Engineer: The target is a pyridoxamine 5'-phosphate oxidase family protein from Weissella, or possibly one domain of it: MANFNEYVAAAGQLLVMATAVDNQPSTRIMGFAQSTEAPNKWYLVTDPASAKVAELDANSKVAFNTMMGEGGRRISSNKGTLVRSEKTWADVKHYFEENKGFMAGHPTPEQEIILELTFPSALLASFVEAPEVINF

The starting minibinder is: SFFFFNFFFASDGGNKEADRLQASYLIMYLEQLAKMGYGVTIDDIKEAVKSMDIDPEVREEMLKFVDTLQ

The predicted pose of the binder on its target:
């Protein structure tokens, strides 16, 4: 579990998110933050008008891979669930507001919606140590 | 060109909001590489943003943002 948080810190708050509707996969890069509520509960911010929001309403099953950090460290899961959160920007902004790059890309984040990503297991992979599956 | 992956998969037809978001992700990733010791400078980040095929107003906005990172 302590190793998991090292990999989260290495990820730089960016991941590739894969969604699928009618057997058609789609991917995009999204910003994320690990919550303080659980190690495997992450928040994302997105435009409510984007096509991905309608796709998630139809199919909440997702896969993701974080961007690589030091030593090639990354986290992935093929068993993610991504749903609309009850939370608002005000509830989650403390996870994001010190990330100046993220804030520059989200000038009106109060007009966006919050997504919750959860996953029962994840793969930790790197160039410098053996891969590990973490169950939550 | 290496960051066209984000634009290629995320774009619904390019607009200022999408362009701004893609530039911010590029900047965030290059900053992460700099933190990892890959020798990425502010000038490298500026050159990367200048090379993006995005709205010129957004490009100038994001170049000004990069200047604040020093």
């Amino acid at each position: 579990m302590a190793n998991f948080n090292e990999y989260v810190a290495a990820a730089g708050q960016l991941l590739v998110m894969a969604t699928a509707v009618d057997n058609q996969p789609s991917t995009r890069i999204m910003g994320f933050a690990q919550s303080t509520e659980a190690p495997n509960k992450w928040y994302l911010v997105t435009d409510p008008a984007s096509a991905k929001v309608a796709e998630l309403d139809a199919n909440s099953k997702v896969a993701f891979n974080t961007m690589m950090g030091e030593g090639g460290r990354r986290i992935s899961s093929n068993k993610g669930t991504l749903v609309r959160s009850e939370k608002t920007w005000a509830d989650v902004k403390h996870y994001f507001e010190e990330n100046k790059g993220f804030m520059a890309g989200h000038p009106t984040p109060e007009q966006e919606i919050i997504l919750e990503l959860t996953f029962p297991s994840a793969l930790l992979a790197s160039f410098v140590e053996a891969p590990e599956v973490i169950n939550f | 060109s290496f960051f066209f992956f984000n634009f290629f998969f995320a774009s619904d037809g390019g607009n200022k909001e999408a362009d701004r978001l893609q530039a911010s992700y590029l900047i965030m990733y290059l900053e992460q590489l700099a933190k990892m010791g890959y020798g990425v400078t502010i000038d490298d980040i500026k050159e990367a943003v200048k090379s993006m095929d995005i709205d010129p107003e957004v490009r100038e906005e994001m170049l000004k943002f990069v200047d604040t990172l020093q």

How does it sit?

Analyst: Mostly along its helix 2. Binder Y25, M28 and Y29 cover a hydrophobic patch including target L14, I29, M30, M67 and F102. Binder R20 and L21 meet target G105 to P107, with binder E17 near target D47, while binder Q32 and M36 reach the target's M68 to E70 loop. From helix 4, binder F65 rests against target K100, G101 and A104. Every structure and effect here is computed, with no experimental confirmation.

Engineer: Compare D12L/Y25F with the starting design, our reference. Which is predicted to bind more tightly?

Analyst: The reference, by far. The variant has no reliable placement. Binder D12 sits in a loop without lasting target contact, whereas Y25 hydrogen-bonds to the backbone of target G31. Phenylalanine lacks that hydroxyl, a plausible cause, though the two replacements can't be separated.

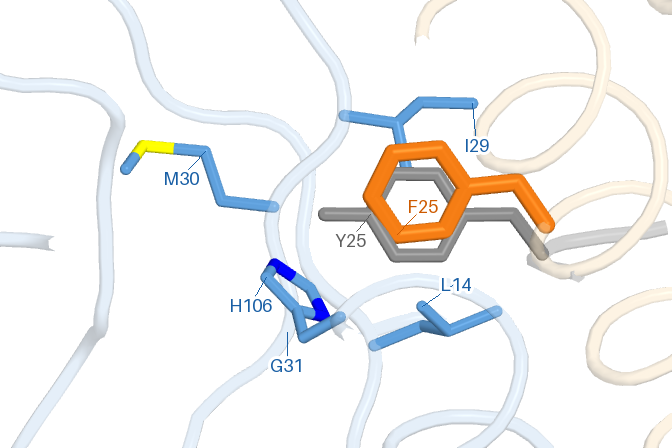
Y25F near target L14, I29, M30, G31 and H106, with the old side chain gray, the new one orange and target residues blue. In every panel, a dashed line is a polar contact in that particular model; the description keeps to bonds found in a majority of the models.

Engineer: Assume E17N/A34S is introduced. Is binding predicted to drop?

Analyst: No, it's predicted to rise, and this becomes the reference. Binder E17 puts a negative charge near target D47, so neutral asparagine probably relieves repulsion. Neither N17 nor S34, both in helix 2, holds a target contact, and their shares are unknown.

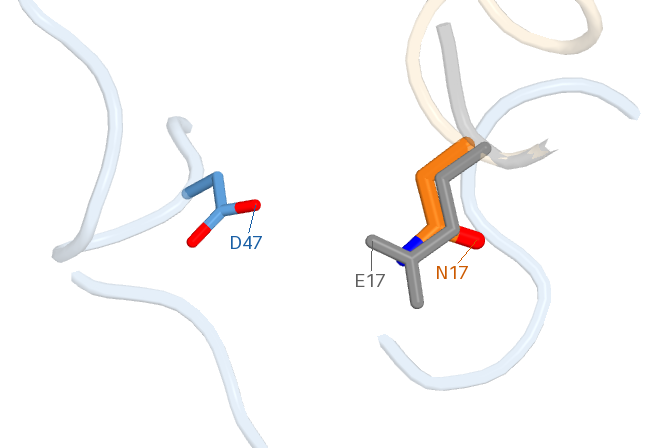
E17N beside target D47.

Engineer: Report the expected outcome of L21K/Q32L.

Analyst: Likely improved, so both are carried forward. Binder K21 keeps target H106, gives up G105 and forms a salt bridge with E112. Binder L32 trades a hydrogen bond to target A10's backbone for contact with G12. Binder M62 now meets target A104, while Y25 loses its bond to G31. Charge pairing may help, but it isn't isolated.

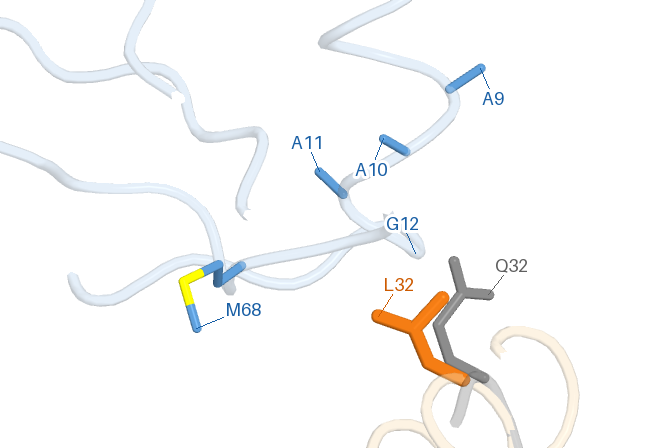
Q32L near target A10, A11, G12 and M68.

Engineer: Should I expect K21M/Y29R to leave binding intact, or change it?

Analyst: Expect a large change for the worse. Binder M21 still touches target H106 but cannot pair with E112. Binder R29 keeps target M67 and bonds to M68's backbone, but leaves L14 and brings charge to a greasy patch. Either could be costly.

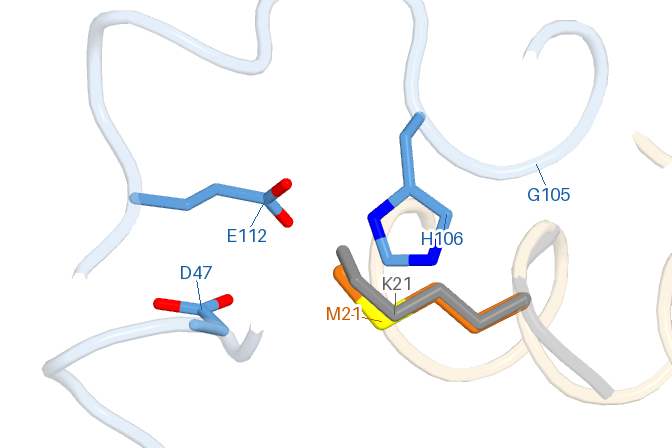
K21M near target D47, G105, H106 and E112.

Engineer: If we make Y29L, do we lose predicted affinity?

Analyst: Yes, it falls. Binder Y29 spans target L14 and M67, while leucine reaches only M67. Being hydrophobic seems insufficient here; a broad ring may cover the surface better.

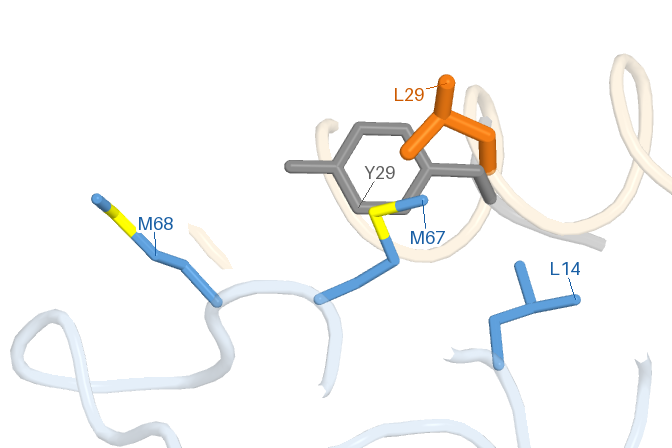
Y29L near target L14, M67 and M68.

Engineer: Tell me whether R20H affects binding.

Analyst: It seems to: predicted binding weakens sharply. Both binder side chains lie against target G105 and P107, so the contacts don't explain it. Histidine is shorter and mostly uncharged, which might matter.

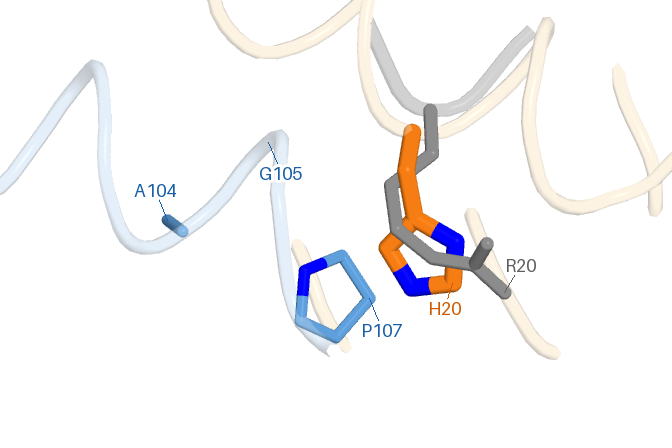
R20H near target A104, G105 and P107.

Engineer: Between F8Y/M28K and the reference, which is modelled as tighter?

Analyst: The reference, by a wide margin, and the variant's position is uncertain. Binder F8, in helix 1, only grazes target I29, but M28 nestles among L14, G101 and F102. Burying lysine's charge there is the likelier problem, though F8Y may contribute.

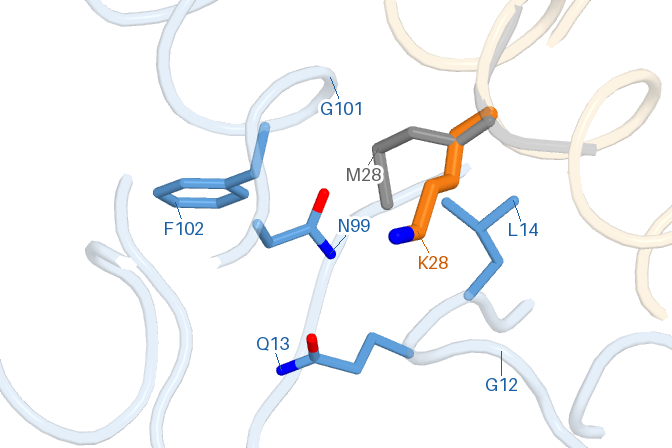
M28K laid onto the earlier design's pose, near target L14, G101 and F102.

Engineer: Suppose we introduce K21N/M62I. Does predicted binding drop?

Analyst: Yes. Binder N21 hydrogen-bonds to target H106 and the G105 backbone but loses the E112 salt bridge. In helix 4, I62 only skims target A104, which methionine contacts well. The new bonds, and a contact from binder M28 to target Q13, apparently don't compensate.

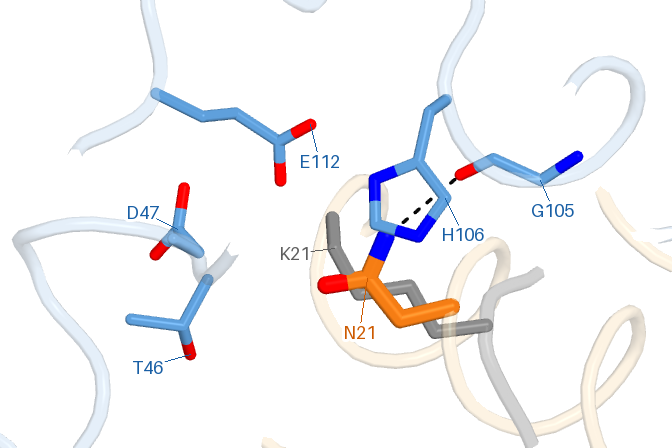
K21N near target D47, G105, H106 and E112.

Engineer: What is the expected outcome of F65S?

Analyst: Likely severely impaired, with no dependable binding arrangement. Binder F65 lays its ring across target K100, G101 and A104, where small residues leave the helix surface accessible. Serine is small and polar, so it presumably removes an anchor.

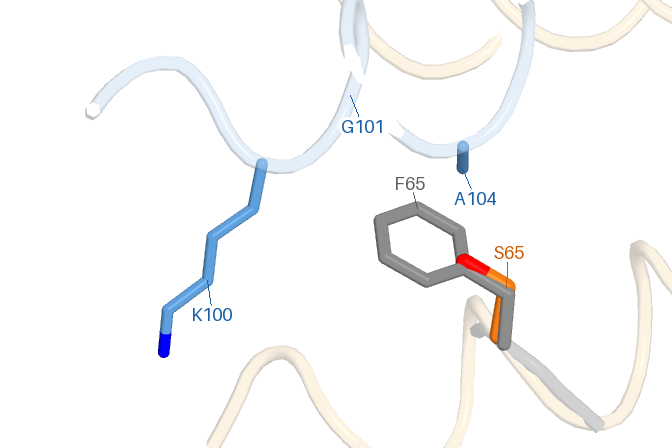
F65S laid onto the earlier design's pose, near target K100, G101 and A104.

Engineer: Would K21D/M28S leave predicted binding intact?

Analyst: No, it changes greatly for the worse. Binder D21 keeps target H106 but puts an acid where lysine pairs with E112. Binder S28 loses target F102 and just brushes L14 and G101, while L32 leaves G12. Repulsion and an unfilled hollow are both plausible causes.

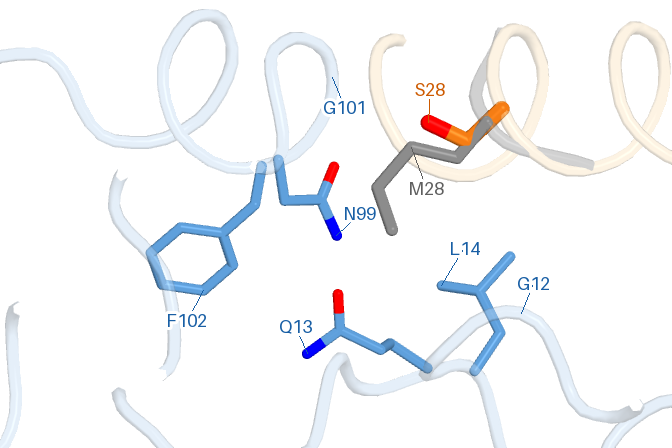
M28S near target L14, G101 and F102.

Engineer: If we make L32F/F65W, is affinity lost?

Analyst: Yes, predicted affinity falls steeply. Binder F32 extends from target G12 to A10 and A11, but W65 loses G101, and binder M62 parts from A104. The larger rings may fit poorly, though neither can be singled out.

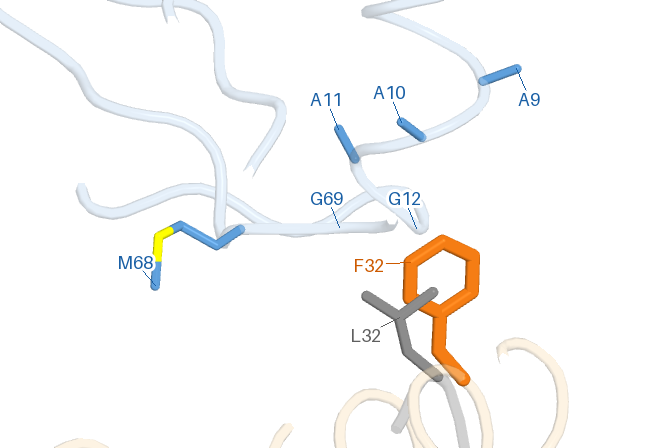
L32F near target A10, A11, G12 and M68.

Engineer: Does Y29W affect predicted binding?

Analyst: It doesn't appear to, so the reference stays. Binder W29 retains target M67 and loses L14, just as leucine does. Losing L14 therefore can't alone explain leucine's result; a large aromatic face may be what matters.

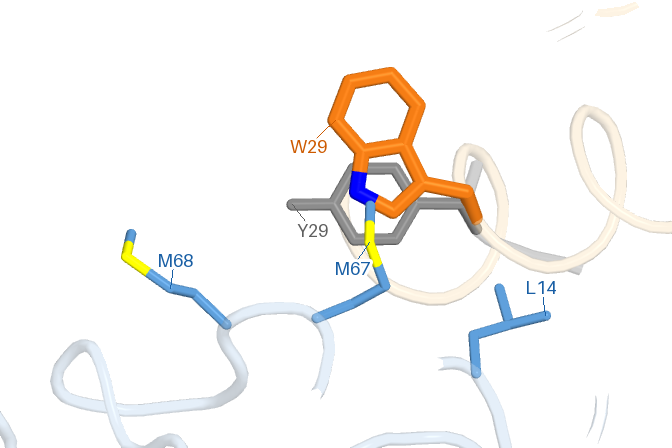
Y29W near target L14, M67 and M68.

Engineer: Compare L32A with the reference. Which should bind more tightly?

Analyst: Neither; they look equivalent in the predictions, and we keep leucine. Binder A32 gives up target G12 with no evident cost. That contact seems dispensable, which hints that K21 mattered more in L21K/Q32L.

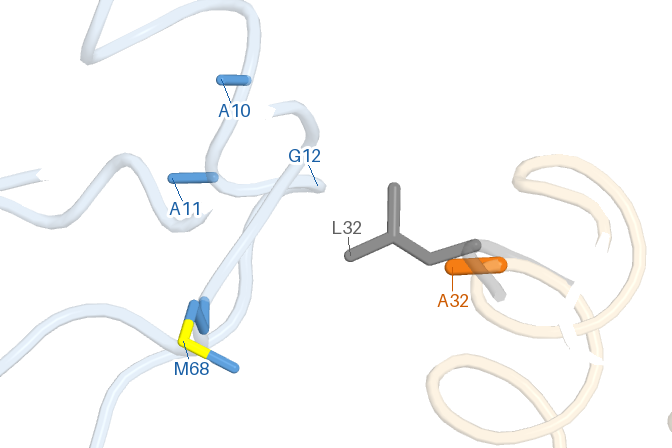
L32A near target A10, A11, G12 and M68.

Engineer: Assume R20K. Is binding predicted to drop?

Analyst: Yes, though less than with histidine. Binder K20 keeps the positive charge and still touches target G105 and P107. The contacts offer no explanation; arginine's flat guanidinium group may simply lie better against that surface.

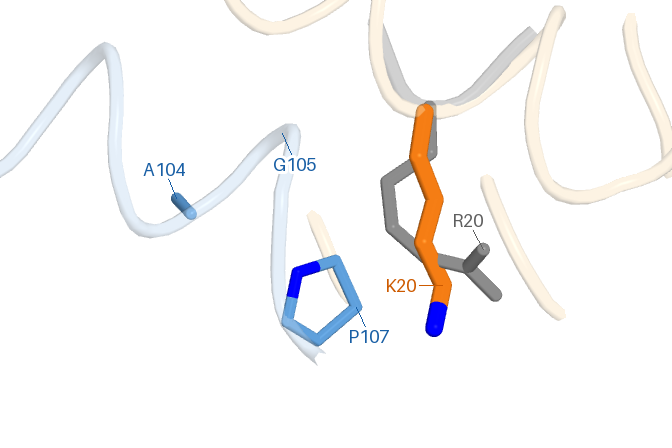
R20K near target A104, G105 and P107.

Engineer: Report the expected outcome of F8E/R20P.

Analyst: Likely heavily impaired, and the complex can't be placed with confidence. Proline removes the binder arginine that meets target G105 and P107, and may distort helix 2. Glutamate puts a charge where binder F8 skirts target I29. Their effects are entangled.

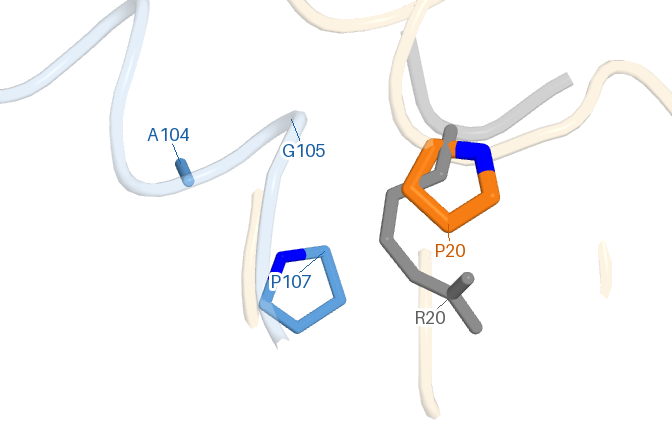
R20P near target A104, G105 and P107.

Engineer: Should I expect K21H to preserve binding or change it?

Analyst: Expect a change for the better, making this the reference. Binder H21 keeps target H106, adds D47 and swaps the E112 salt bridge for a hydrogen bond. Binder N15 now bonds to target D47, while N17 touches D47 and bonds to E112. The compact ring seems to let a polar network form, so a salt bridge isn't required.

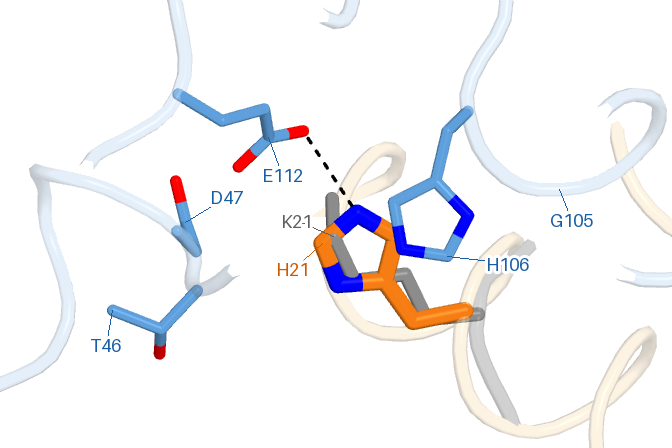
K21H near target D47, G105, H106 and E112.

Engineer: If we make Y25H/F65D, do we lose affinity?

Analyst: Yes, a large loss is predicted, with no trustworthy placement. Binder Y25 covers target L14, I29, M30, G31 and H106, hydrogen-bonding to the last, and histidine is smaller and more polar. Binder D65 replaces the ring on target K100, G101 and A104 with a charge. Given F65S, that alone might suffice, so Y25H's share is unknown.

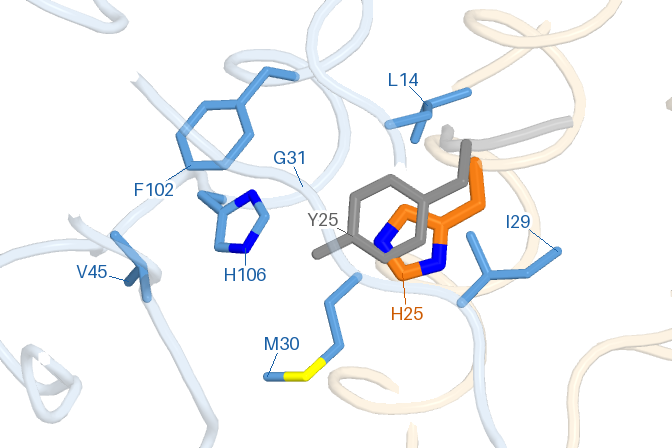
Y25H near target L14, I29, M30, G31 and H106.

Engineer: Which design is best overall?

Analyst: The one carrying E17N/L21H/Q32L/A34S. It is predicted to bind far better than the start, with a confidently modelled interface: SFFFFNFFFASDGGNKNADRHQASYLIMYLELLSKMGYGVTIDDIKEAVKSMDIDPEVREEMLKFVDTLQ

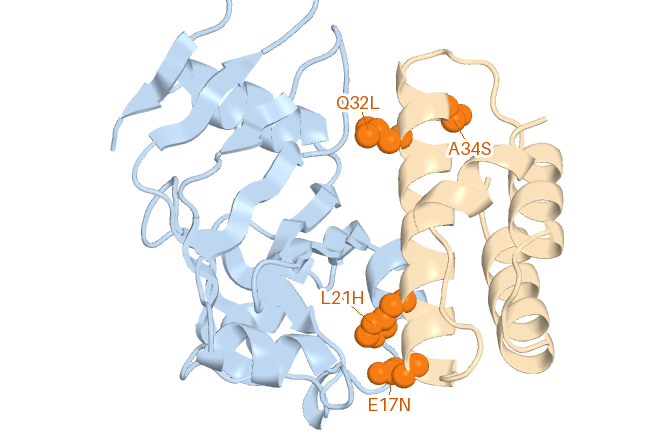
The final complex, target pale blue and binder pale orange, with side chains that differ from the start as orange spheres.

Engineer: What does this target want from a binder?

Analyst: The predictions favor a hydrophobic center with a polar edge. On the binder, they favor phenylalanine at 65 against the target's K100 to A104 stretch, a large aromatic at 29 over target M67, and arginine at 20 beside target P107. Y25 and M28 look worth keeping around target L14, though they are only ever replaced alongside other residues. Facing target D47, H106 and E112, the predictions favor histidine at binder 21, supported by asparagines at 15 and 17. Binder 32 tolerates leucine or alanine.

They disfavor shrinking binder 29 or 65 and replacing R20, even with lysine. Less directly, they argue against acids near target D47 and E112, charges in the hydrophobic center, and enlarging binder 32 and 65 together.